# Mutating a nanobody against a Sel1 repeat protein

The target is a bacterial Sel1 repeat family protein.

Target sequence: MTKKLLCFVFLTVSIFANAQNRYDTPANATFTNTYVPMTHEEMMLRAAAEVYREKRAREDFDKYSRTAYEYLQKKQIGYFTSYANAALSTGYYNSQLYYNLGISYYLSGQKRKGKKFLKKALKKGFLEANRALFAIKKKEILSYSWFIY

Starting nanobody, numbered sequentially along the chain: QVQLVESGGGLVQAGGSLRLSCAVSGRISSKDIMGWFRQAPGKEREFVATILASDGDTLYADSVKGRFTISRDTAKNMVFLQMNSLKIEDTALYYCAVLKIRRPPGGRPPPSDSYWGQGTQVTVSS

The predicted pose of the binder on its target:
Amino acid sequence: MTKKLLCFVFLTVSIFANAQNRYDTPANATFTNTYVPMTHEEMMLRAAAEVYREKRAREDFDKYSRTAYEYLQKKQIGYFTSYANAALSTGYYNSQLYYNLGISYYLSGQKRKGKKFLKKALKKGFLEANRALFAIKKKEILSYSWFIY
Amino acid sequence: QVQLVESGGGLVQAGGSLRLSCAVSGRISSKDIMGWFRQAPGKEREFVATILASDGDTLYADSVKGRFTISRDTAKNMVFLQMNSLKIEDTALYYCAVLKIRRPPGGRPPPSDSYWGQGTQVTVSS
């Protein structure tokens, strides 16, 4: 991992240790040795692991999103949907992915779920979702041409 | 081609009401969508309410449904937002917008041409 990761770990451990120091603990009595539930090194390793997980989650989102759109270009909507959901499972998102997932669920017959994702896209500023939601209210038939990629 | 001027913002107590107005200059076709969006400090702009030019059908954000009403005066080329039962979380800069539709619904929806006003501030106090 990088120097920035190690530096971040040290900073987070310092902040954590300061919060712990507000706890009343026995000072160095022979039978009541100061209890530390986690060593300094353990705390730093856990903080580093969290930073690494966050970086990997973002990288996985980018990879799954790219793969999803590759399948969409091949008109393989089922695979698009699977990889789009994998991308969202990382905790990251973007509004265009919400929109296209909404279209995919709607076309599959899962109309309530499709509308839910279109509303998420609109809430996050993807204005084209407004047109899709009006089209659905007007009972227009949606198609593959409604995807935006 | 389309110019938008919002008015009617101000300071109001929680539970109170305000009516926002938007004067629209320029041509509005039947396929265009008009509406209101808002942006609180440090947050992304979010959808509030939209109205379809062709028949006046509406869509609302879940957070404002039942409290806000969008309407249009076609003769005066105006769009309104009646805001009732205002909450502190409704505090934001409110933008009027027009989404110009270059292709009809049912075809591929290209990215819309969007036109925005300068915004009018709504501040809800406790």

All structures and binding effects described here are computed predictions, not experimental measurements.

1. The Ile33Trp/Asp55Trp variant was predicted to bind far more weakly than the starting nanobody. In CDR1, Ile33 had rested against target Asn130, Arg131 and Phe134, while Asp55 in CDR2 had formed a salt bridge with target Lys138. No reliable binding pose emerged for the mutant. Tryptophan may have crowded the first site, and it removed the charge at the second.

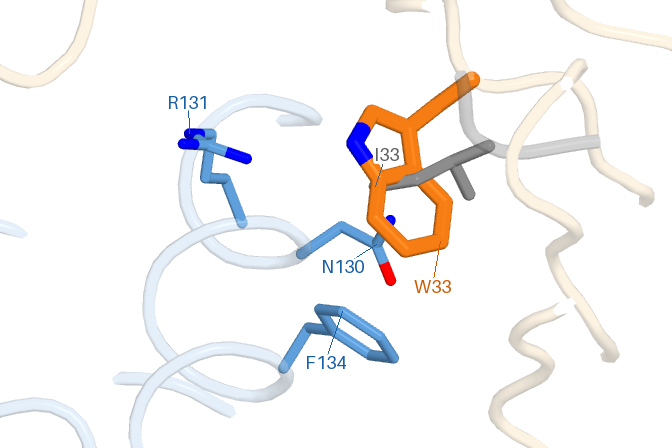
Ile33Trp beside target Asn130, Arg131 and Phe134, with the old side chain gray, the new one orange and target residues blue. Each close-up shows one of several predicted models, with close polar atoms joined by dashes; only those that persist from model to model count as bonds in the text.

2. Leu59Met/Ser114Glu strengthened predicted binding. Like the leucine in CDR2, Met59 lay against target Leu133 and Phe134, a hydrophobic patch suited to its flexible side chain. In CDR3, Ser114 had only grazed target Leu127, whereas the longer glutamate packed against it. The binder's Phe37 also gained contact with target Gly125. Either mutation could have supplied the benefit, and both were carried forward.

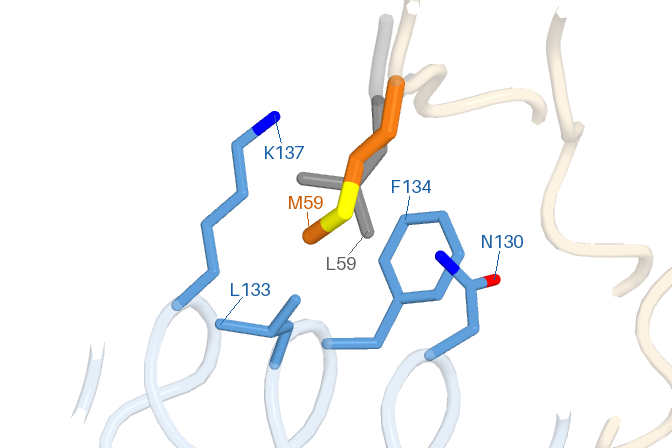
Leu59Met with target Asn130, Leu133, Phe134 and Lys137.

3. Relative to the best design so far, Ile33Leu/Met59Lys greatly weakened the modelled association. The complex could not be placed with confidence. Lysine brought a positive charge to the position facing target Leu133 and Phe134, close to Lys137, which was plausibly unfavorable. Leucine kept position 33 hydrophobic, but its different branching may also have spoiled the fit.

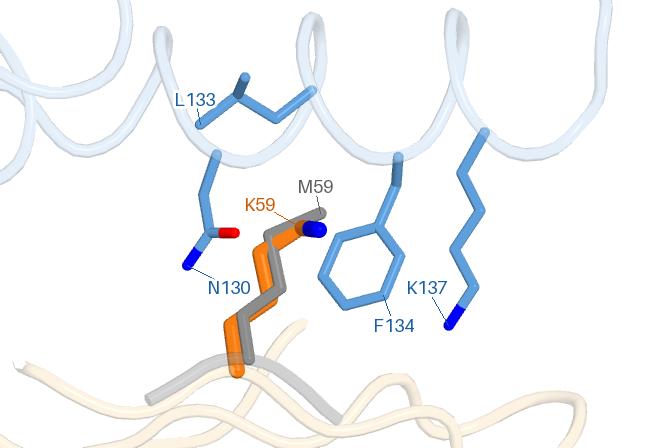
Met59Lys with target Asn130, Leu133, Phe134 and Lys137.

4. Carrying Arg108Leu/Ser112Asn, the nanobody was expected to bind about as well as the best design so far. In CDR3, position 108 traded contact with target Tyr149 for contact with Ile148. Ser112 had only brushed target Glu128, and asparagine found no lasting partner. One modest contact had apparently replaced another, and neither mutation was kept.

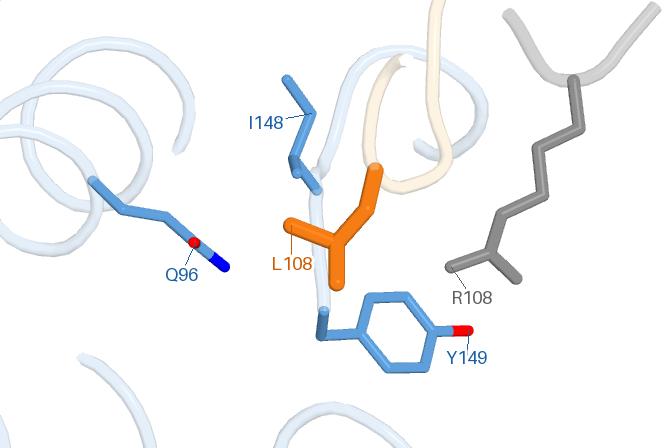
Arg108Leu with target Gln96, Ile148 and Tyr149, the old binder laid onto the new pose.

5. Given Thr58Glu/Glu114Leu, predicted binding dropped steeply. Thr58 in CDR2 had hydrogen-bonded through its backbone to target Lys137, and Glu114 had leaned on target Leu127. Glutamate near a lysine and leucine near a leucine both look reasonable, yet no dependable pose was found. The old contacts did not explain so large a loss.

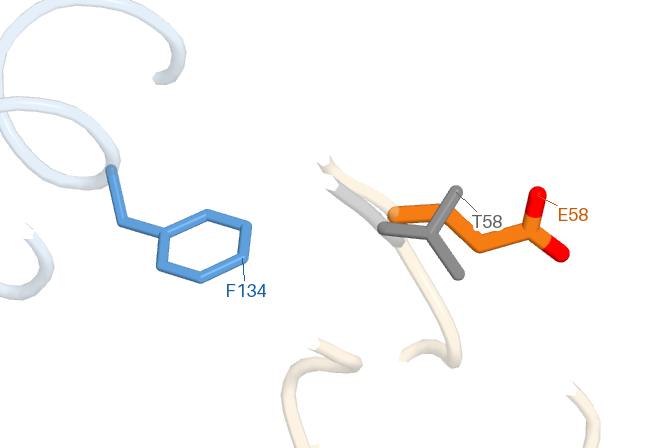
Thr58Glu with target Phe134.

6. Following Asp57Val/Ser112Tyr, the target was predicted to be bound far less well. Asp57 in CDR2 had touched target Phe134 and formed salt bridges with Lys137 and Lys138, which valine cannot do. Tyrosine added a large ring where serine had scarcely reached target Glu128. The pose became uncertain, perhaps through lost charge pairing, crowding or both.

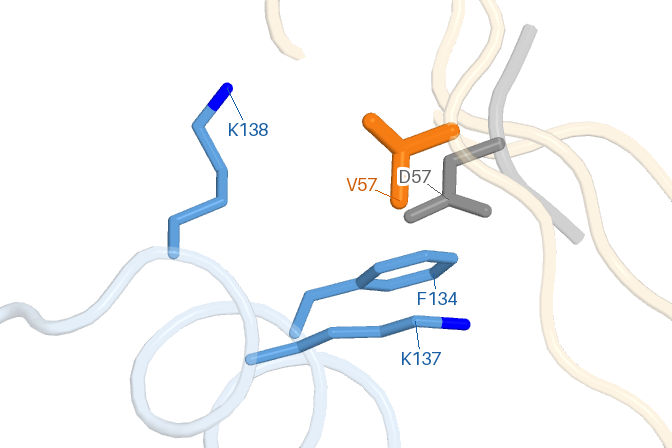
Asp57Val with target Phe134, Lys137 and Lys138.

7. All told, the Ile101Met/Arg108Met variant had about the same predicted affinity as the best design so far. Both CDR3 methionines made only glancing contact, Met101 with target Arg131 and Met108 with target Ile148 and Tyr149. Their neighbors may have compensated: the binder's Leu99 and Lys100 engaged target Arg131, and its Arg102 formed a salt bridge with target Glu128. The mutations were not retained.

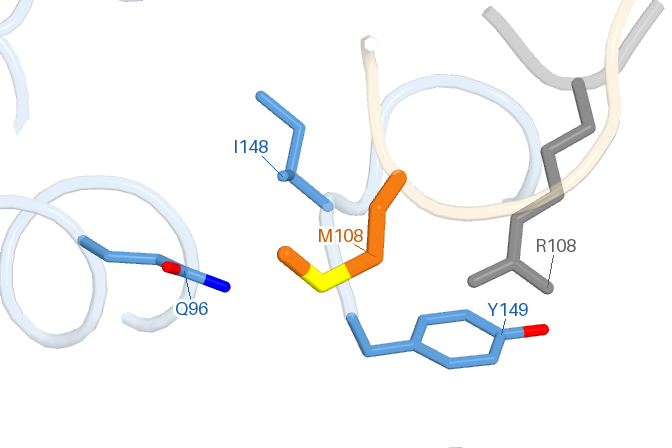
Arg108Met with target Gln96, Ile148 and Tyr149, the old binder laid onto the new pose.

8. Ala97Val/Arg108Gln improved modelled binding. At the base of CDR3, alanine had made no steady contact, but the larger valine reached target Leu127. Gln108 lay against target Tyr149, as arginine had. The added hydrophobic contact was a plausible source of the gain, although the mutations were not tested separately. This became the best design so far.

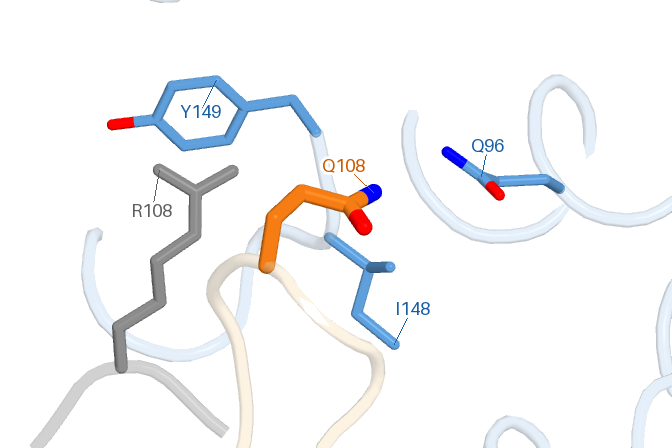
Arg108Gln with target Gln96, Ile148 and Tyr149, the old binder laid onto the new pose.

9. Compared with the best design so far, Leu52Phe/Asp55Tyr sharply weakened the predicted association. Leu52 in CDR2 had packed against target Phe134, and Asp55 had paired with target Lys138. With aromatic rings at both positions, no trustworthy pose remained. As in design 1, a bulky neutral residue had replaced Asp55, suggesting that its charge or small size mattered.

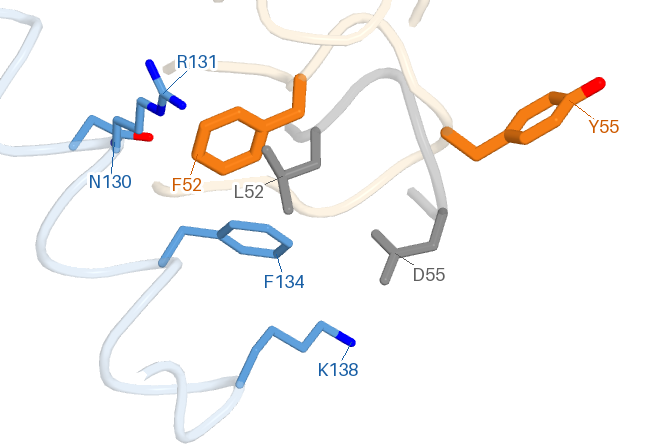
Leu52Phe/Asp55Tyr with target Asn130, Arg131, Phe134 and Lys138.

10. With Val97Thr/Gly107Asp, the nanobody was predicted to be a weaker binder than the best design so far. Threonine resembles valine in shape but is more polar, and it lost the contact with target Leu127. Gly107 in CDR3 had formed a backbone hydrogen bond with target Phe147, whereas aspartate merely skimmed target Ser145. The binder's Arg103 and Pro105 also let go of target Arg131, hinting that the loop had been disturbed.

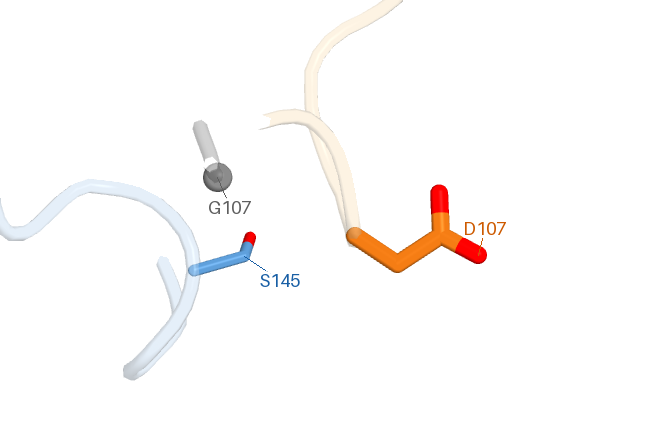
Gly107Asp with target Ser145, the old binder laid onto the new pose.

11. Given Thr50Val/Pro105Gln, computed binding fell a long way. Valine at CDR2 position 50 touched target Asn130 and Phe134, but lacked the hydroxyl for threonine's hydrogen bond to Asn130. Pro105 had sat against target Arg131 and Trp146, while glutamine held no stable contact. The pose shifted, and the binder's Arg103 and Gly107 lost their backbone hydrogen bonds to the target. New packing by its Leu99 and Pro109 apparently did not compensate.

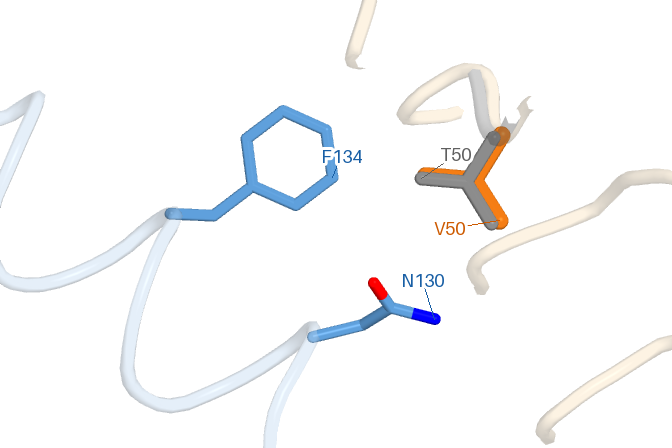
Thr50Val with target Asn130 and Phe134.

12. Following Leu99Tyr/Pro104Gly, the target was expected to be bound better than by the best design so far. In CDR3, Tyr99 kept leucine's contact with target Leu127 and also packed against and hydrogen-bonded to target Glu128. A ring with a polar tip suits such adjoining hydrophobic and acidic residues. Position 104 hardly touched target Arg131 before or after, though glycine may have helped by freeing the backbone. Both mutations were carried forward, even though Val97 lost contact with target Leu127 and Gly107 lost its bond to target Phe147.

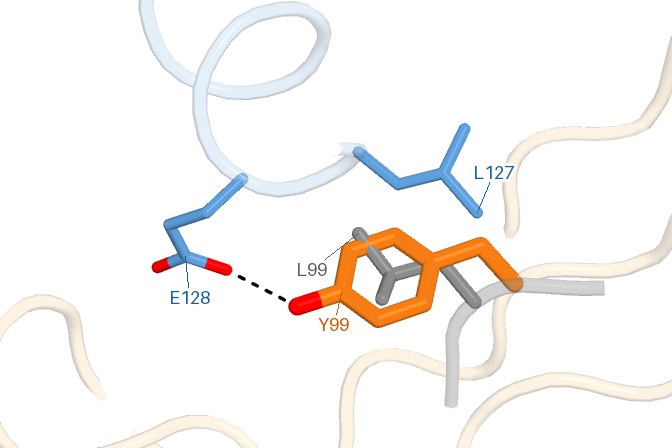
Leu99Tyr with target Leu127 and Glu128.

13. Overall, the Pro105Ala/Gly107Thr variant was predicted to bind much more weakly. Alanine gave up proline's packing on target Arg131 and Trp146, only grazing Ser145 and Trp146. The binder's Thr107 and Gln108 gained backbone hydrogen bonds with target Tyr149, but its Arg103 lost the bond to target Arg131, and Gln108 lost one to target Gln96. The new bonds seemed a poor exchange for the loop's earlier grip.

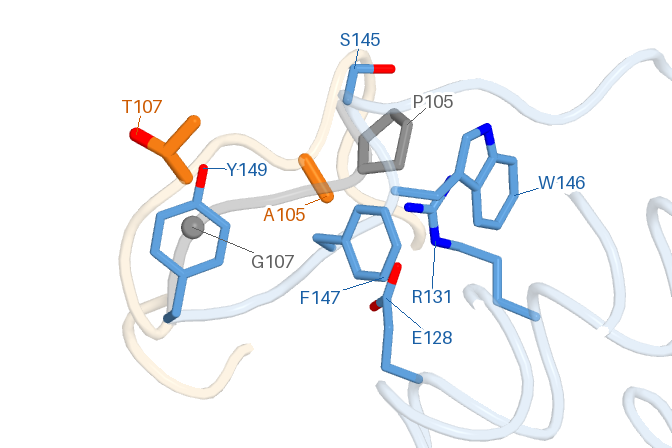
Pro105Ala/Gly107Thr with target Glu128, Arg131, Ser145, Trp146, Phe147 and Tyr149.

14. Asp57Ser/Tyr99His greatly weakened predicted binding. Histidine preserved tyrosine's contacts with target Leu127 and Glu128, including the hydrogen bond. Serine still touched target Phe134 but could not form the salt bridge to Lys137, making lost charge the likelier cause, in line with design 6. The pose also moved: the binder's Phe47 lost a backbone bond to target Lys123, and its Arg103 and Pro105 released target Arg131, while Pro109, Pro110 and Ser112 picked up contacts.

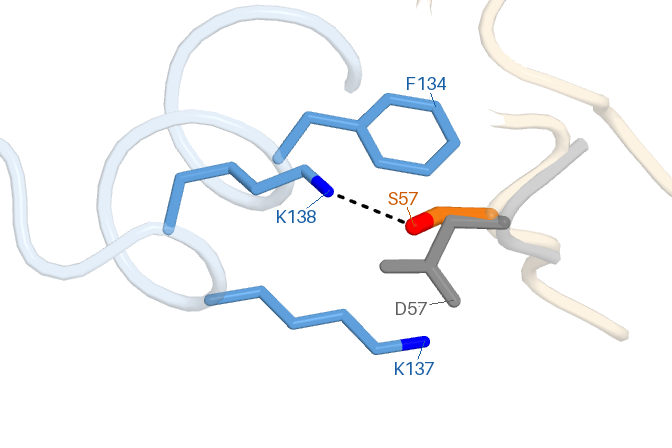
Asp57Ser with target Phe134, Lys137 and Lys138.

15. Against the best design so far, Thr50His/Leu52Trp severely weakened the computed association. Thr50 had hydrogen-bonded to target Asn130, and Leu52 had fitted against target Phe134 and Lys138. The mutant gave no convincing pose. Both replacements were larger, so crowding against this helical surface was a reasonable inference, as it was for Phe52 in design 9.

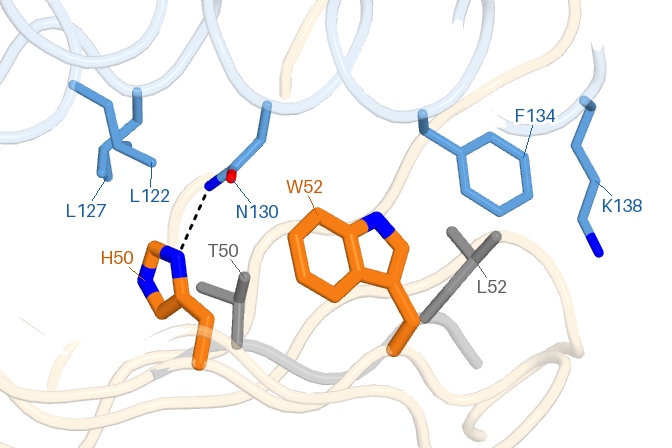
Thr50His/Leu52Trp with target Leu122, Leu127, Asn130, Phe134 and Lys138.

16. Bearing Thr50Asn/Pro109Arg, the nanobody was predicted to be a far weaker binder than the best design so far. Asparagine kept the hydrogen bond to target Asn130 but lost the packing against it. In CDR3, Pro109 had nestled against target Phe126 and Ile148, hydrophobic residues that the charged arginine scarcely reached. The binder's Ile33, Arg103 and Pro105 all lost contact with target Arg131. Keeping a hydrogen bond at position 50 was not enough to rescue this pair.

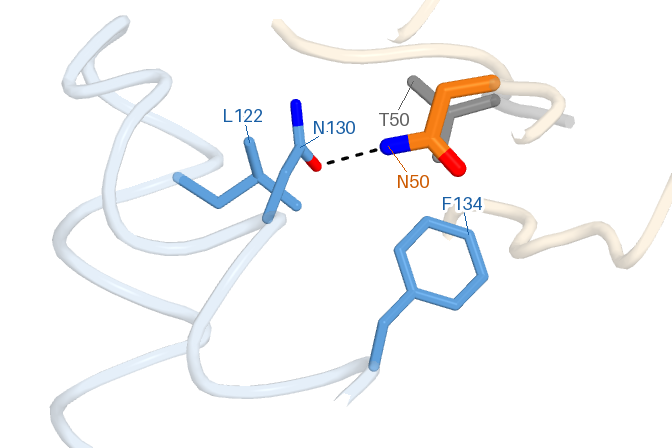
Thr50Asn with target Leu122, Asn130 and Phe134.

17. Given Thr50Tyr/Tyr99Leu, predicted binding dropped sharply. No reliable pose was obtained. Returning to leucine removed the side chain that had hydrogen-bonded to target Glu128, but earlier designs had docked well with Leu99. The more probable culprit was therefore Tyr50, which put a large ring where threonine had fitted against target Asn130.

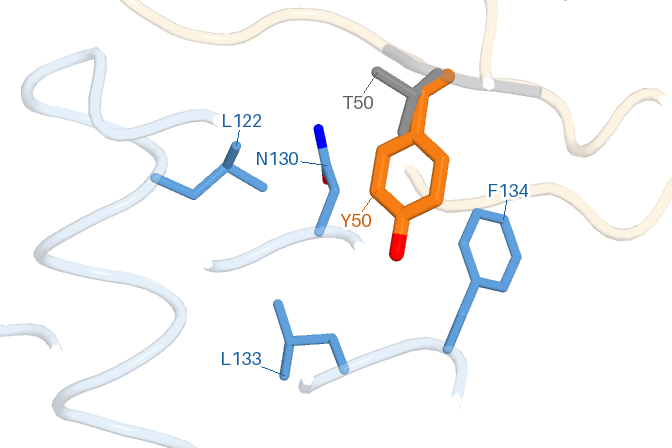
Thr50Tyr with target Leu122, Asn130, Leu133 and Phe134.

The best overall was design 12, carrying Leu59Met/Ala97Val/Leu99Tyr/Pro104Gly/Arg108Gln/Ser114Glu. It was predicted to bind far better than the starting nanobody, with a confidently modelled interface.

Final sequence: QVQLVESGGGLVQAGGSLRLSCAVSGRISSKDIMGWFRQAPGKEREFVATILASDGDTMYADSVKGRFTISRDTAKNMVFLQMNSLKIEDTALYYCVVYKIRRGPGGQPPPSDEYWGQGTQVTVSS

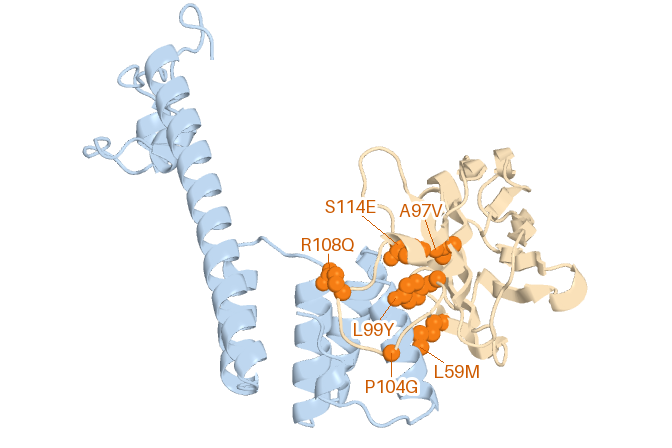
The final complex, with the target pale blue, the binder pale orange and side chains that differ from the start as orange spheres.

Because mutations came in pairs, what this target wants at any single position remains an inference. Around target Asn130, Leu133 and Phe134, the predictions favored a close fit from modestly sized binder residues: Ile33, Leu52, a hydrophobic residue such as Met59, and Thr50, which both packed and hydrogen-bonded. Beside them, they favored the acidic Asp55 and Asp57, facing target Lys138 and Lys137.

The predicted gains all involved new contact at target Leu127 or Glu128, from binder positions 97, 99 and 114. Tyr99 served both target residues, while framework Phe37 and Phe47 covered the stretch from target Leu122 to Leu127. In CDR3, the models favored keeping Arg103 and Pro105 against target Arg131, and Pro109 against target Phe126 and Ile148. Position 108 was more tolerant.

The predictions argued against aromatic bulk at binder positions 33, 50, 52 and 55, against neutralizing either aspartate, and against positive charge at 59 or 109. Every design that replaced Thr50, Pro105 or Gly107 also had weaker predicted binding, so the models favored leaving these in place.